# Side-chain changes in a nanobody directed at an ABM domain-containing protein

A surface that mixes charged and nonpolar groups poses a chemical problem: a binder must cover the nonpolar parts without stripping water from charges it cannot pair. The site studied here, on an ABM domain-containing protein from Pseudomonadota, was of this kind, with acidic side chains and an arginine lying among leucines and alanines. All structures and outcomes below were computed at the binding interface, and none was measured.

Target sequence: MLLIVGEVRLPVGRVQAAKPAMEQVIAASREEAGCLDYTYAEDVLDPGLIRVKETWLSKAAFDEHSASSHMAQWRSSEAAGWITHRKFQIFEIGDPLSF

Starting nanobody sequence: QVQLQESGGGLVQAGGSLRLSCAASGRIFSVKAMGWFRQAPGKEREFVAAIASRDGKTYDADSVKGRFAISRDNAKNTVYLQMNSLKPEDTAVYYCAAIDTYKSAYYSSFEFYWGQGTQVTVSS

Modelled complex:
């Protein structure tokens, strides 16, 4: 499985305006067969900092996501154009441990 | 909530074939994917193959690509792992897994449900 942990920065005054485009790409990504989790969250202590968390069944599932039409639409969106900083890390992970 | 029953394991010679079956029952309507994982002695459990419930798209680990094929029968709520060109390195306990992404009306979390496992032994 792959875990994607990342962040994107938006100008604080543009976060609300970006939400419709974010909702669209999140909804489309969650419908992908290989998507286990796809979440954007605003950092409670840092307005405009959007924490991104994704979980994928495999590298192949993530590669298909990266090449999808909804990701192309997101990247070309006005909202994605407002991003001033982005950083992502990719981890290979095992299945969840029980507790 | 989801019960999984594996079958089809056993002893086979290198180059041989086996077909594993996993029948699902219980609250299966929220299952996003079903798949197979394996655990060799002294190793961590690793992904083998998965099939998505929505569209039947399949995903294979690189180590089994071209040799193993996952499929399903929706009428029987059963997934199959066809294992061809078996190698001694494929010796492991094979676990059926169901991946459930439904805990509320709109959540991004997921859970794994596991079968008891079936032993596959590949002799040289």
């Amino acid at each position: 499985m792959l875990l994607i942990v990342g962040e994107v920065r938006l100008p604080v005054g543009r976060v609300q305006a970006a939400k419709p485009a974010m909702e669209q790409v999140i909804a489309a990504s969650r419908e992908e067969a290989g998507c286990l989790d796809y979440t954007y969250a605003e950092d409670v202590l840092d307005p405009g900092l959007i924490r991104v968390k994704e979980t994928w069944l495999s590298k192949a599932a993530f590669d298909e996501h990266s090449a999808s039409s909804h990701m192309a639409q997101w990247r070309s969106s006005e909202a994605a154009g407002w991003i001033t900083h982005r950083k992502f890390q990719i981890f290979e992970i095992g299945d969840p441990l029980s507790f | 909530q989801v019960q999984l029953q594996e079958s089809g394991g056993g002893l086979v010679q290198a180059g041989g074939s086996l077909r594993l079956s996993c029948a699902a029952s219980g609250r299966i309507f929220s299952v996003k994917a079903m798949g197979w994982f394996r655990q060799a002695p002294g190793k961590e459990r690793e992904f083998v193959a998965a099939i998505a419930s929505r569209d039947g798209k399949t995903y294979d680990a690189d180590s089994v690509k071209g040799r193993f094929a996952i499929s399903r029968d929706n009428a029987k709520n059963t997934v199959y792992l066809q294992m061809n060109s078996l190698k001694p390195e494929d010796t492991a306990v094979y676990y059926c897994a169901a991946i459930d992404t439904y805990k509320s009306a709109y959540y991004s979390s997921f859970e794994f449900y596991w079968g008891q496992g079936t032993q596959v032994t590949v002799s040289s």

Numbering runs sequentially along each chain and follows no antibody scheme. Every change was made in the binder, on the running best, and residues of the other chain are labelled as the target's.

## R54Y + Y106M

R54 in CDR2 formed a salt bridge and a backbone hydrogen bond with target E31, while Y106 in CDR3 grazed target R30. Our calculations indicated that R54Y + Y106M disfavored complex formation, and the starting design was kept. The variant could not be placed reliably, although losing the charge pair was a plausible cost.

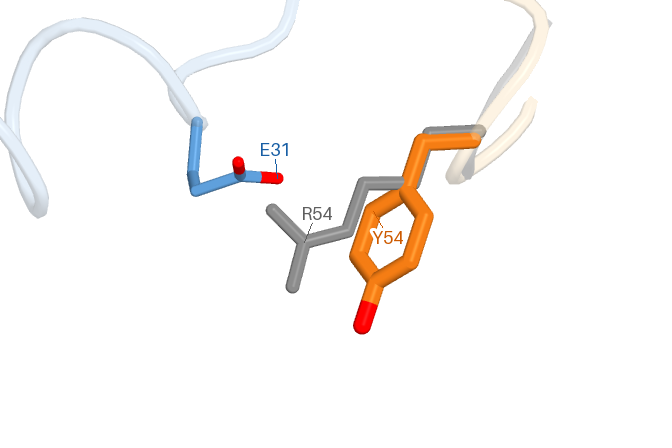
R54Y beside target E31, with the old side chain gray, the new one orange and target residues blue. In every panel, a dashed line is a polar contact in that particular model; the description keeps to bonds found in a majority of the models.

## Y59R + F110V

Y59 in CDR2 covered target A33, G34, L57 and A61, and F110 in CDR3 covered target L36, D37, T55 and P96. When Y59R + F110V was introduced, predicted binding declined sharply, and the pair was dropped. No dependable pose emerged, perhaps because two broad aromatic contacts were removed together.

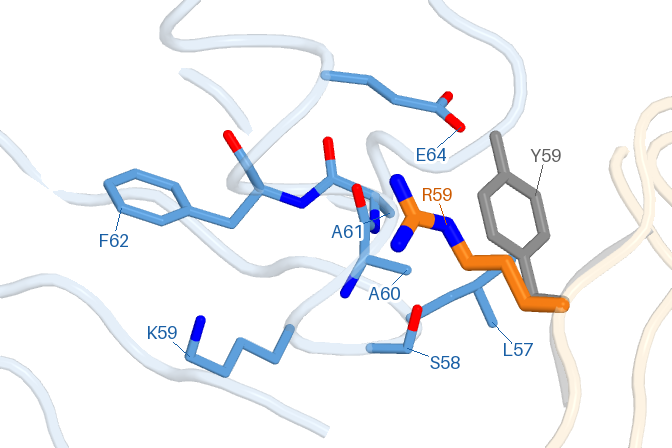
Y59R laid onto the earlier pose, near target L57, A61 and E64.

## K57A + T101S

K57 in CDR2 paired with target E64 and lay against target A33; T101 in CDR3 touched target L36. K57A + T101S impaired modelled binding and was discarded. The pose was uncertain, but alanine cannot form a salt bridge, and serine lacks threonine's methyl group for packing.

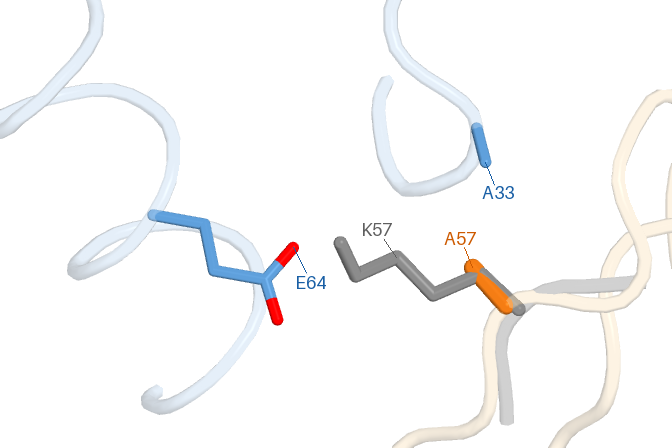
K57A with target A33 and E64.

## D55I + S108K

D55 in CDR2 brushed target A33, and S108 in CDR3 hydrogen-bonded to target D37 and T39. D55I + S108K left an about equally good predicted binder and was not adopted. I55 settled against target A33, K108 found no lasting partner, and R54 stopped packing against target E31. The serine's bonds were possibly dispensable, or else offset by the new nonpolar contact.

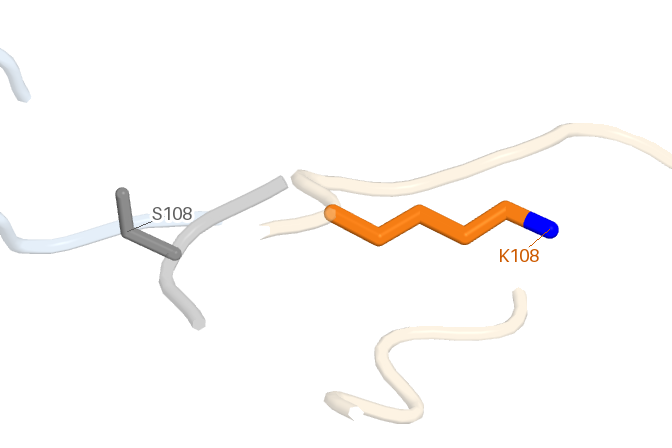
S108K, with the old binder laid onto the new pose and no target residue close enough to draw.

## K103N + Y107G

Neither K103 nor Y107, both in CDR3, held a steady contact with the target. Modeling suggested that, upon K103N + Y107G, the binder gained affinity, and this variant became the running best. N103 hydrogen-bonded to target R30 and rested against it, while G107 made no stable contact. Removing a positive charge near an arginine may have helped, though the two changes were not separated.

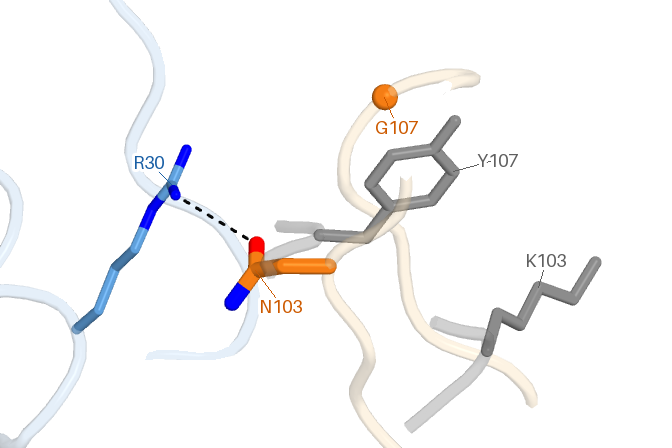
K103N + Y107G near target R30, with the old binder laid onto the new pose.

## A50K + D55G + Y59M + S109T

A50 in CDR2 touched target L57, while D55 and S109 skimmed target A33 and L36, respectively. Y59 now also reached target A60 and hydrogen-bonded to target E64. Scoring these four changes suggested much poorer binding, and they were rejected. With no trustworthy pose, the likely liabilities were a lysine beside a leucine and the loss of the tyrosine's ring and hydroxyl.

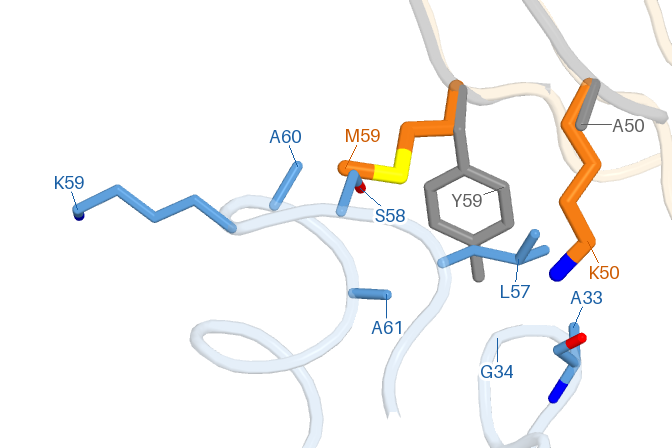
Y59M and A50K laid onto the earlier pose, near target A33, G34, L57 and A61.

## K32R + K57F

K32 in CDR1 hydrogen-bonded to the backbone of target R30 and E32, and K57 paired with target E64. Our calculations indicated that K32R + K57F strongly disfavored complex formation, so both lysines stayed. The geometry was unresolved. Arginine's broad, flat end may have fitted the backbone carbonyls poorly, and phenylalanine offered the glutamate no charge.

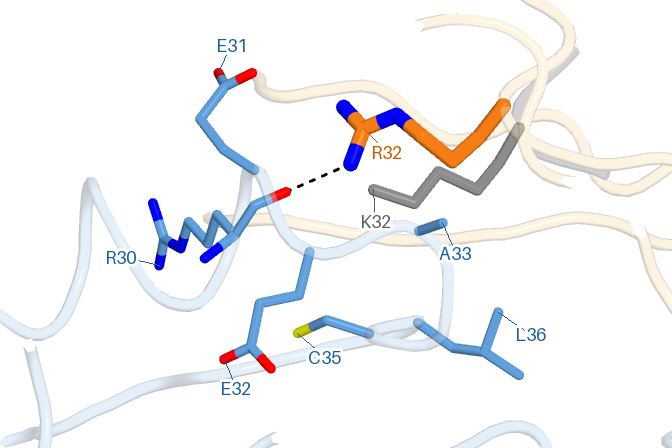
K32R beside target R30, E32, A33 and C35.

## R54Y + K57R + S108Q + F112S

R54, K57 and S108 made their polar contacts with target E31, E64 and D37/T39, respectively, and F112 in CDR3 covered target M1, D95 and P96. With the four changes introduced, predicted binding declined, and the running best stood. R57 kept the salt bridge, Q108 bonded to the backbone of target Y38, and S112 and framework W114 bonded to target D95. These bonds apparently did not repay the disengagement of Y54 and the lost aromatic packing.

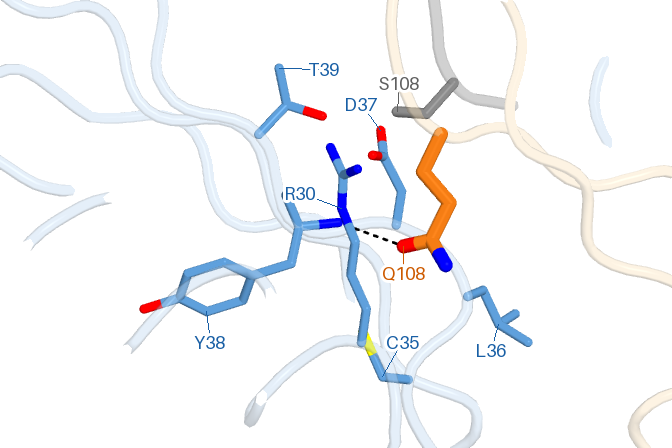
S108Q among target R30, D37, Y38 and T39.

## K32I + Y59H

K32 and Y59 both hydrogen-bonded to the backbone along the target's R30–G34 stretch. K32I + Y59H severely impaired modelled binding and was set aside. No convincing complex was obtained. Isoleucine's side chain cannot donate hydrogen bonds, and histidine may have been too short to stand in for tyrosine.

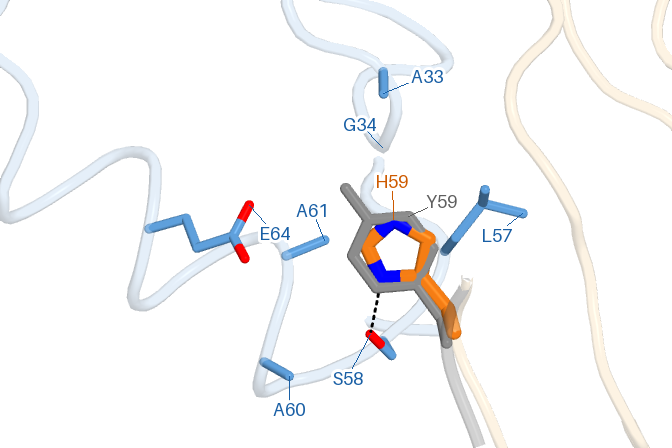
Y59H near target G34, L57, A61 and E64.

## N103D + S108N + S109N + F110L

In CDR3, N103 bonded to target R30, S108 bonded to target D37 and T39, S109 grazed target L36, and F110 spanned target L36 to P96. The four changes left a weaker predicted binder, which was not kept. D103 formed a salt bridge with target R30, but N108 made only glancing contacts, N109 none that lasted, and L110 retained only target L36. The lost contacts probably outweighed the new charge pair.

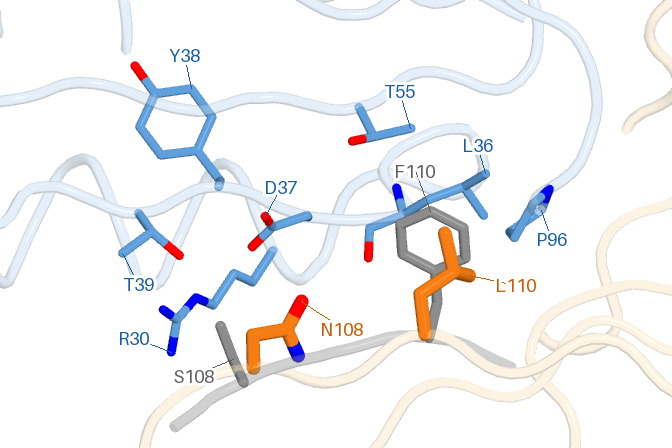
F110L and S108N near target L36, D37, T39, T55 and P96.

## R54L + I99T + T101Q + F110D

R54 paired with target E31, while the CDR3 residues I99, T101 and F110 converged on target L36. Modeling suggested that the binder lost much of its affinity upon these changes, and none was retained. The pose was indeterminate, but polar groups around a leucine, and an aspartate near target D37, would be expected to fit badly.

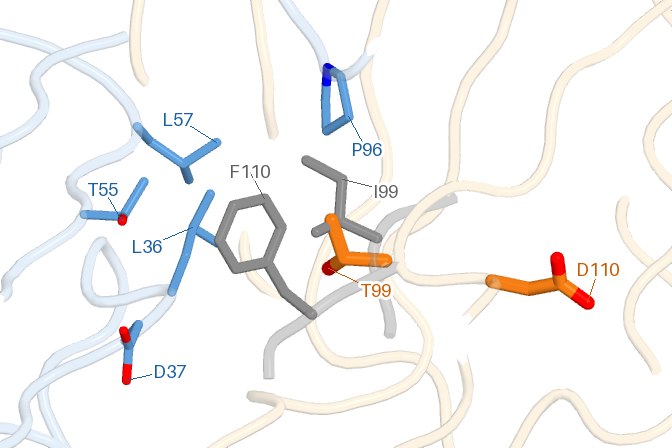
F110D and I99T laid onto the earlier pose, near target L36, D37 and L57.

## A52Y + Y59S + F110H + F112H

A52 in CDR2 touched target A33, Y59 covered the patch around target L57, and F110 and F112 shared target P96. Scoring this variant suggested far poorer binding, and it was abandoned. It had no reliable placement, conceivably because three aromatic contacts became smaller and more polar while tyrosine crowded an alanine's space.

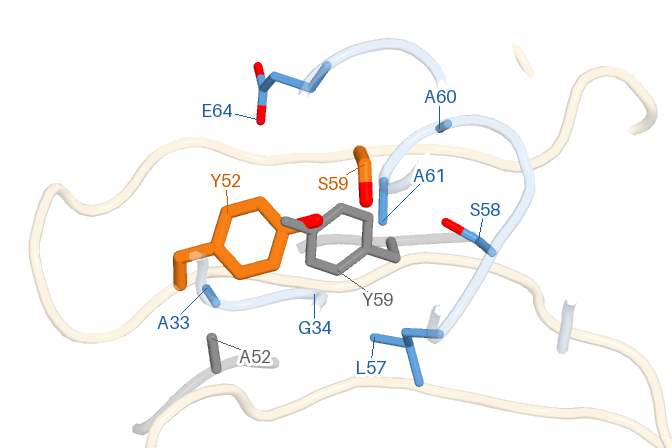
Y59S and A52Y near target A33, G34, L57 and A61.

## A33L + T101V

Binder A33 in CDR1 only just reached target L57, and T101 lay against target L36. Our calculations indicated that A33L + T101V strongly favored complex formation, making it the running best. L33 and framework F47 now packed against target L57, and V101 and F112 against target L36, while A52 and R54 gave up some packing. Leucine adds reach and valine replaces a hydroxyl with a methyl, so better nonpolar cover of both target leucines was the likely explanation.

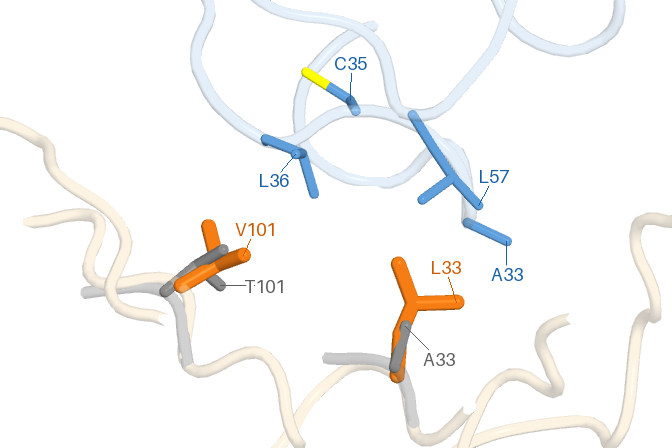
T101V and A33L with target A33, C35, L36 and L57.

## N103F + A105G + Y106G + G107Y

N103 rested on target R30, whereas CDR3 positions 105 to 107 had no steady partners. When these changes were introduced, predicted binding improved, and all four were carried forward. F103 spread across target R30, C35, L36 and D37, and the G105 backbone hydrogen-bonded to target R30. The restored Y107 merely brushed that arginine, and F112 left target L36. The glycines may have let the loop settle around the ring, although no single change could be credited.

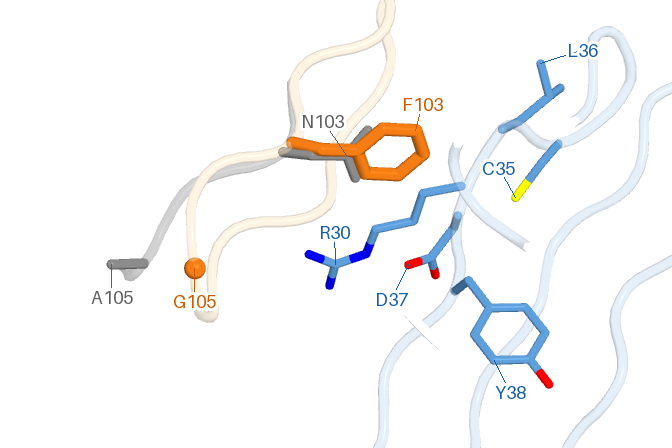
N103F and A105G near target R30, C35, L36 and D37.

## K57F + I99H

K57 paired with target E64, and I99 lightly touched target L36 and L57. K57F + I99H greatly impaired modelled binding and was rejected. F57 lay against target E64 without balancing its charge, H99 met target L36, and Y59 lost its bond to target E64 and its packing on target A33 and L57. An unpaired glutamate and a polar ring beside a leucine were both plausible penalties.

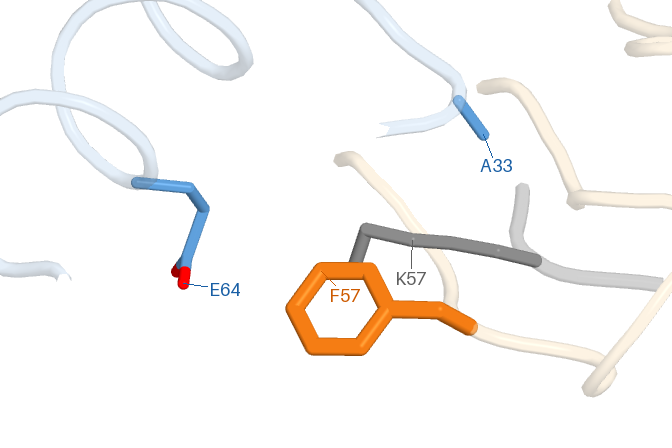
K57F with target A33 and E64.

## F103Q + F110Y

F103 and F110 both touched target L36 and D37. F103Q + F110Y left a predicted binder of about equal strength, and the running best was unchanged. Q103 kept only target R30, while Y110 covered target M1, L36, T55 and P96. Either phenylalanine at 103 was not essential, or the tyrosine compensated for it.

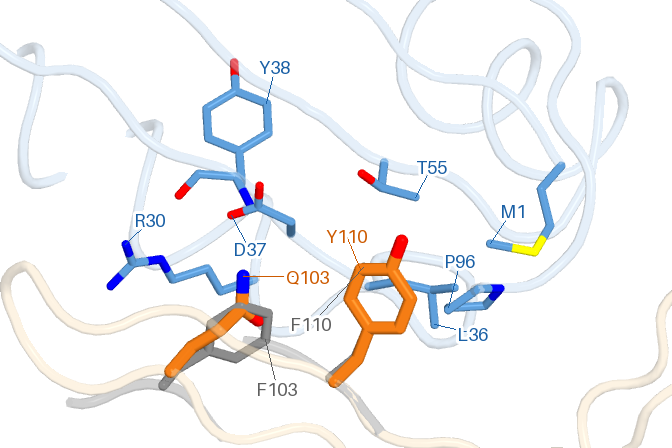
F110Y and F103Q near target M1, R30, L36, T55 and P96.

## L33A + F103Y

L33 packed against target L57, and F103 covered target R30 and C35 to D37. Modeling suggested a large loss of affinity upon L33A + F103Y, and the pair was discarded. Binder A33 lost touch with the target, Y103 kept only target R30, and the G105 hydrogen bond disappeared. Since similarly reduced contact at 103 had been tolerated with glutamine, the missing leucine was the likelier cause, though it was not isolated.

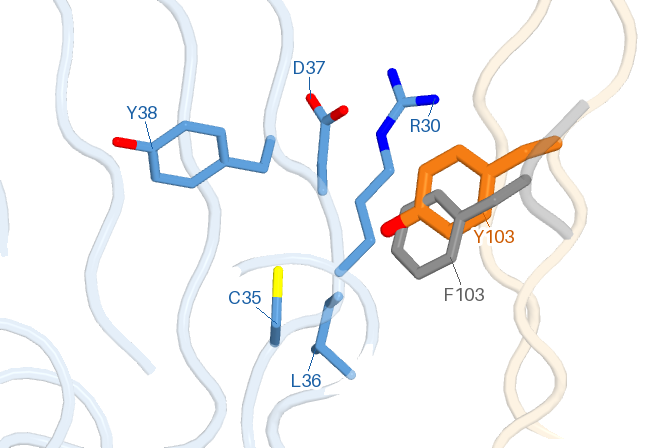
F103Y beside target R30, C35, L36 and D37.

## K32F + K57R

K32 hydrogen-bonded to the backbone of target R30, E32 and C35, and K57 paired with target E64. Scoring K32F + K57R suggested poorer binding, and it was not adopted. R57 preserved the salt bridge, whereas F32 kept only the packing against target A33, pointing to the lost backbone bonds as the probable cost.

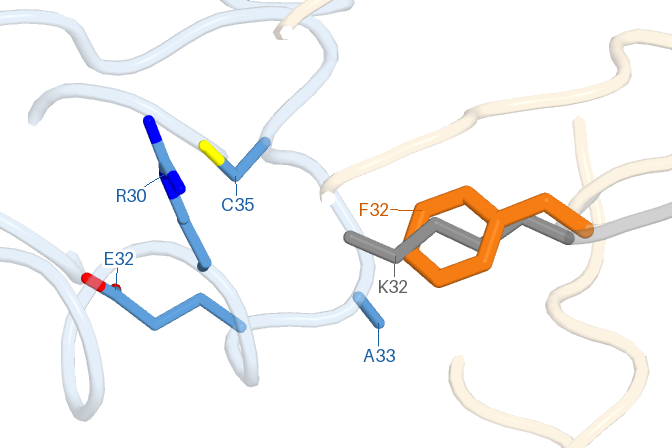
K32F with target R30, E32, A33 and C35.

## What the predictions favor at this site

The best design differed from the start by A33L + T101V + K103F + A105G + Y106G. It had a confidently modelled interface and far better predicted binding.

Final nanobody sequence: QVQLQESGGGLVQAGGSLRLSCAASGRIFSVKLMGWFRQAPGKEREFVAAIASRDGKTYDADSVKGRFAISRDNAKNTVYLQMNSLKPEDTAVYYCAAIDVYFSGGYSSFEFYWGQGTQVTVSS

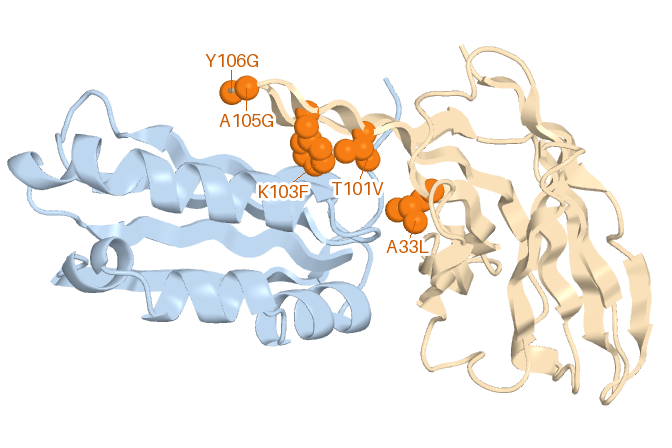
The final complex, with the target pale blue, the binder pale orange and side chains that differ from the start as orange spheres.

Because changes always came in groups, preferences at single positions remain inferences. The predictions favored nonpolar cover for the target's leucines, with binder L33 against target L57 and V101 against target L36. They also favored large aromatic side chains: tyrosine at 59, phenylalanine or tyrosine at 110, and phenylalanine at 112 over target M1 and P96. Near target R30, a neutral residue at 103 and glycines at 105 and 106 fared well, while position 108 seemed more permissive.

Around this core, the models favored lysine at 32 for the target's backbone carbonyls, and positive side chains at 54 and 57 for target E31 and E64. The changes to avoid were those that removed these charges, shrank the aromatic contacts or added polarity beside the leucines, since new polar contacts elsewhere did not make up for such losses in the predictions.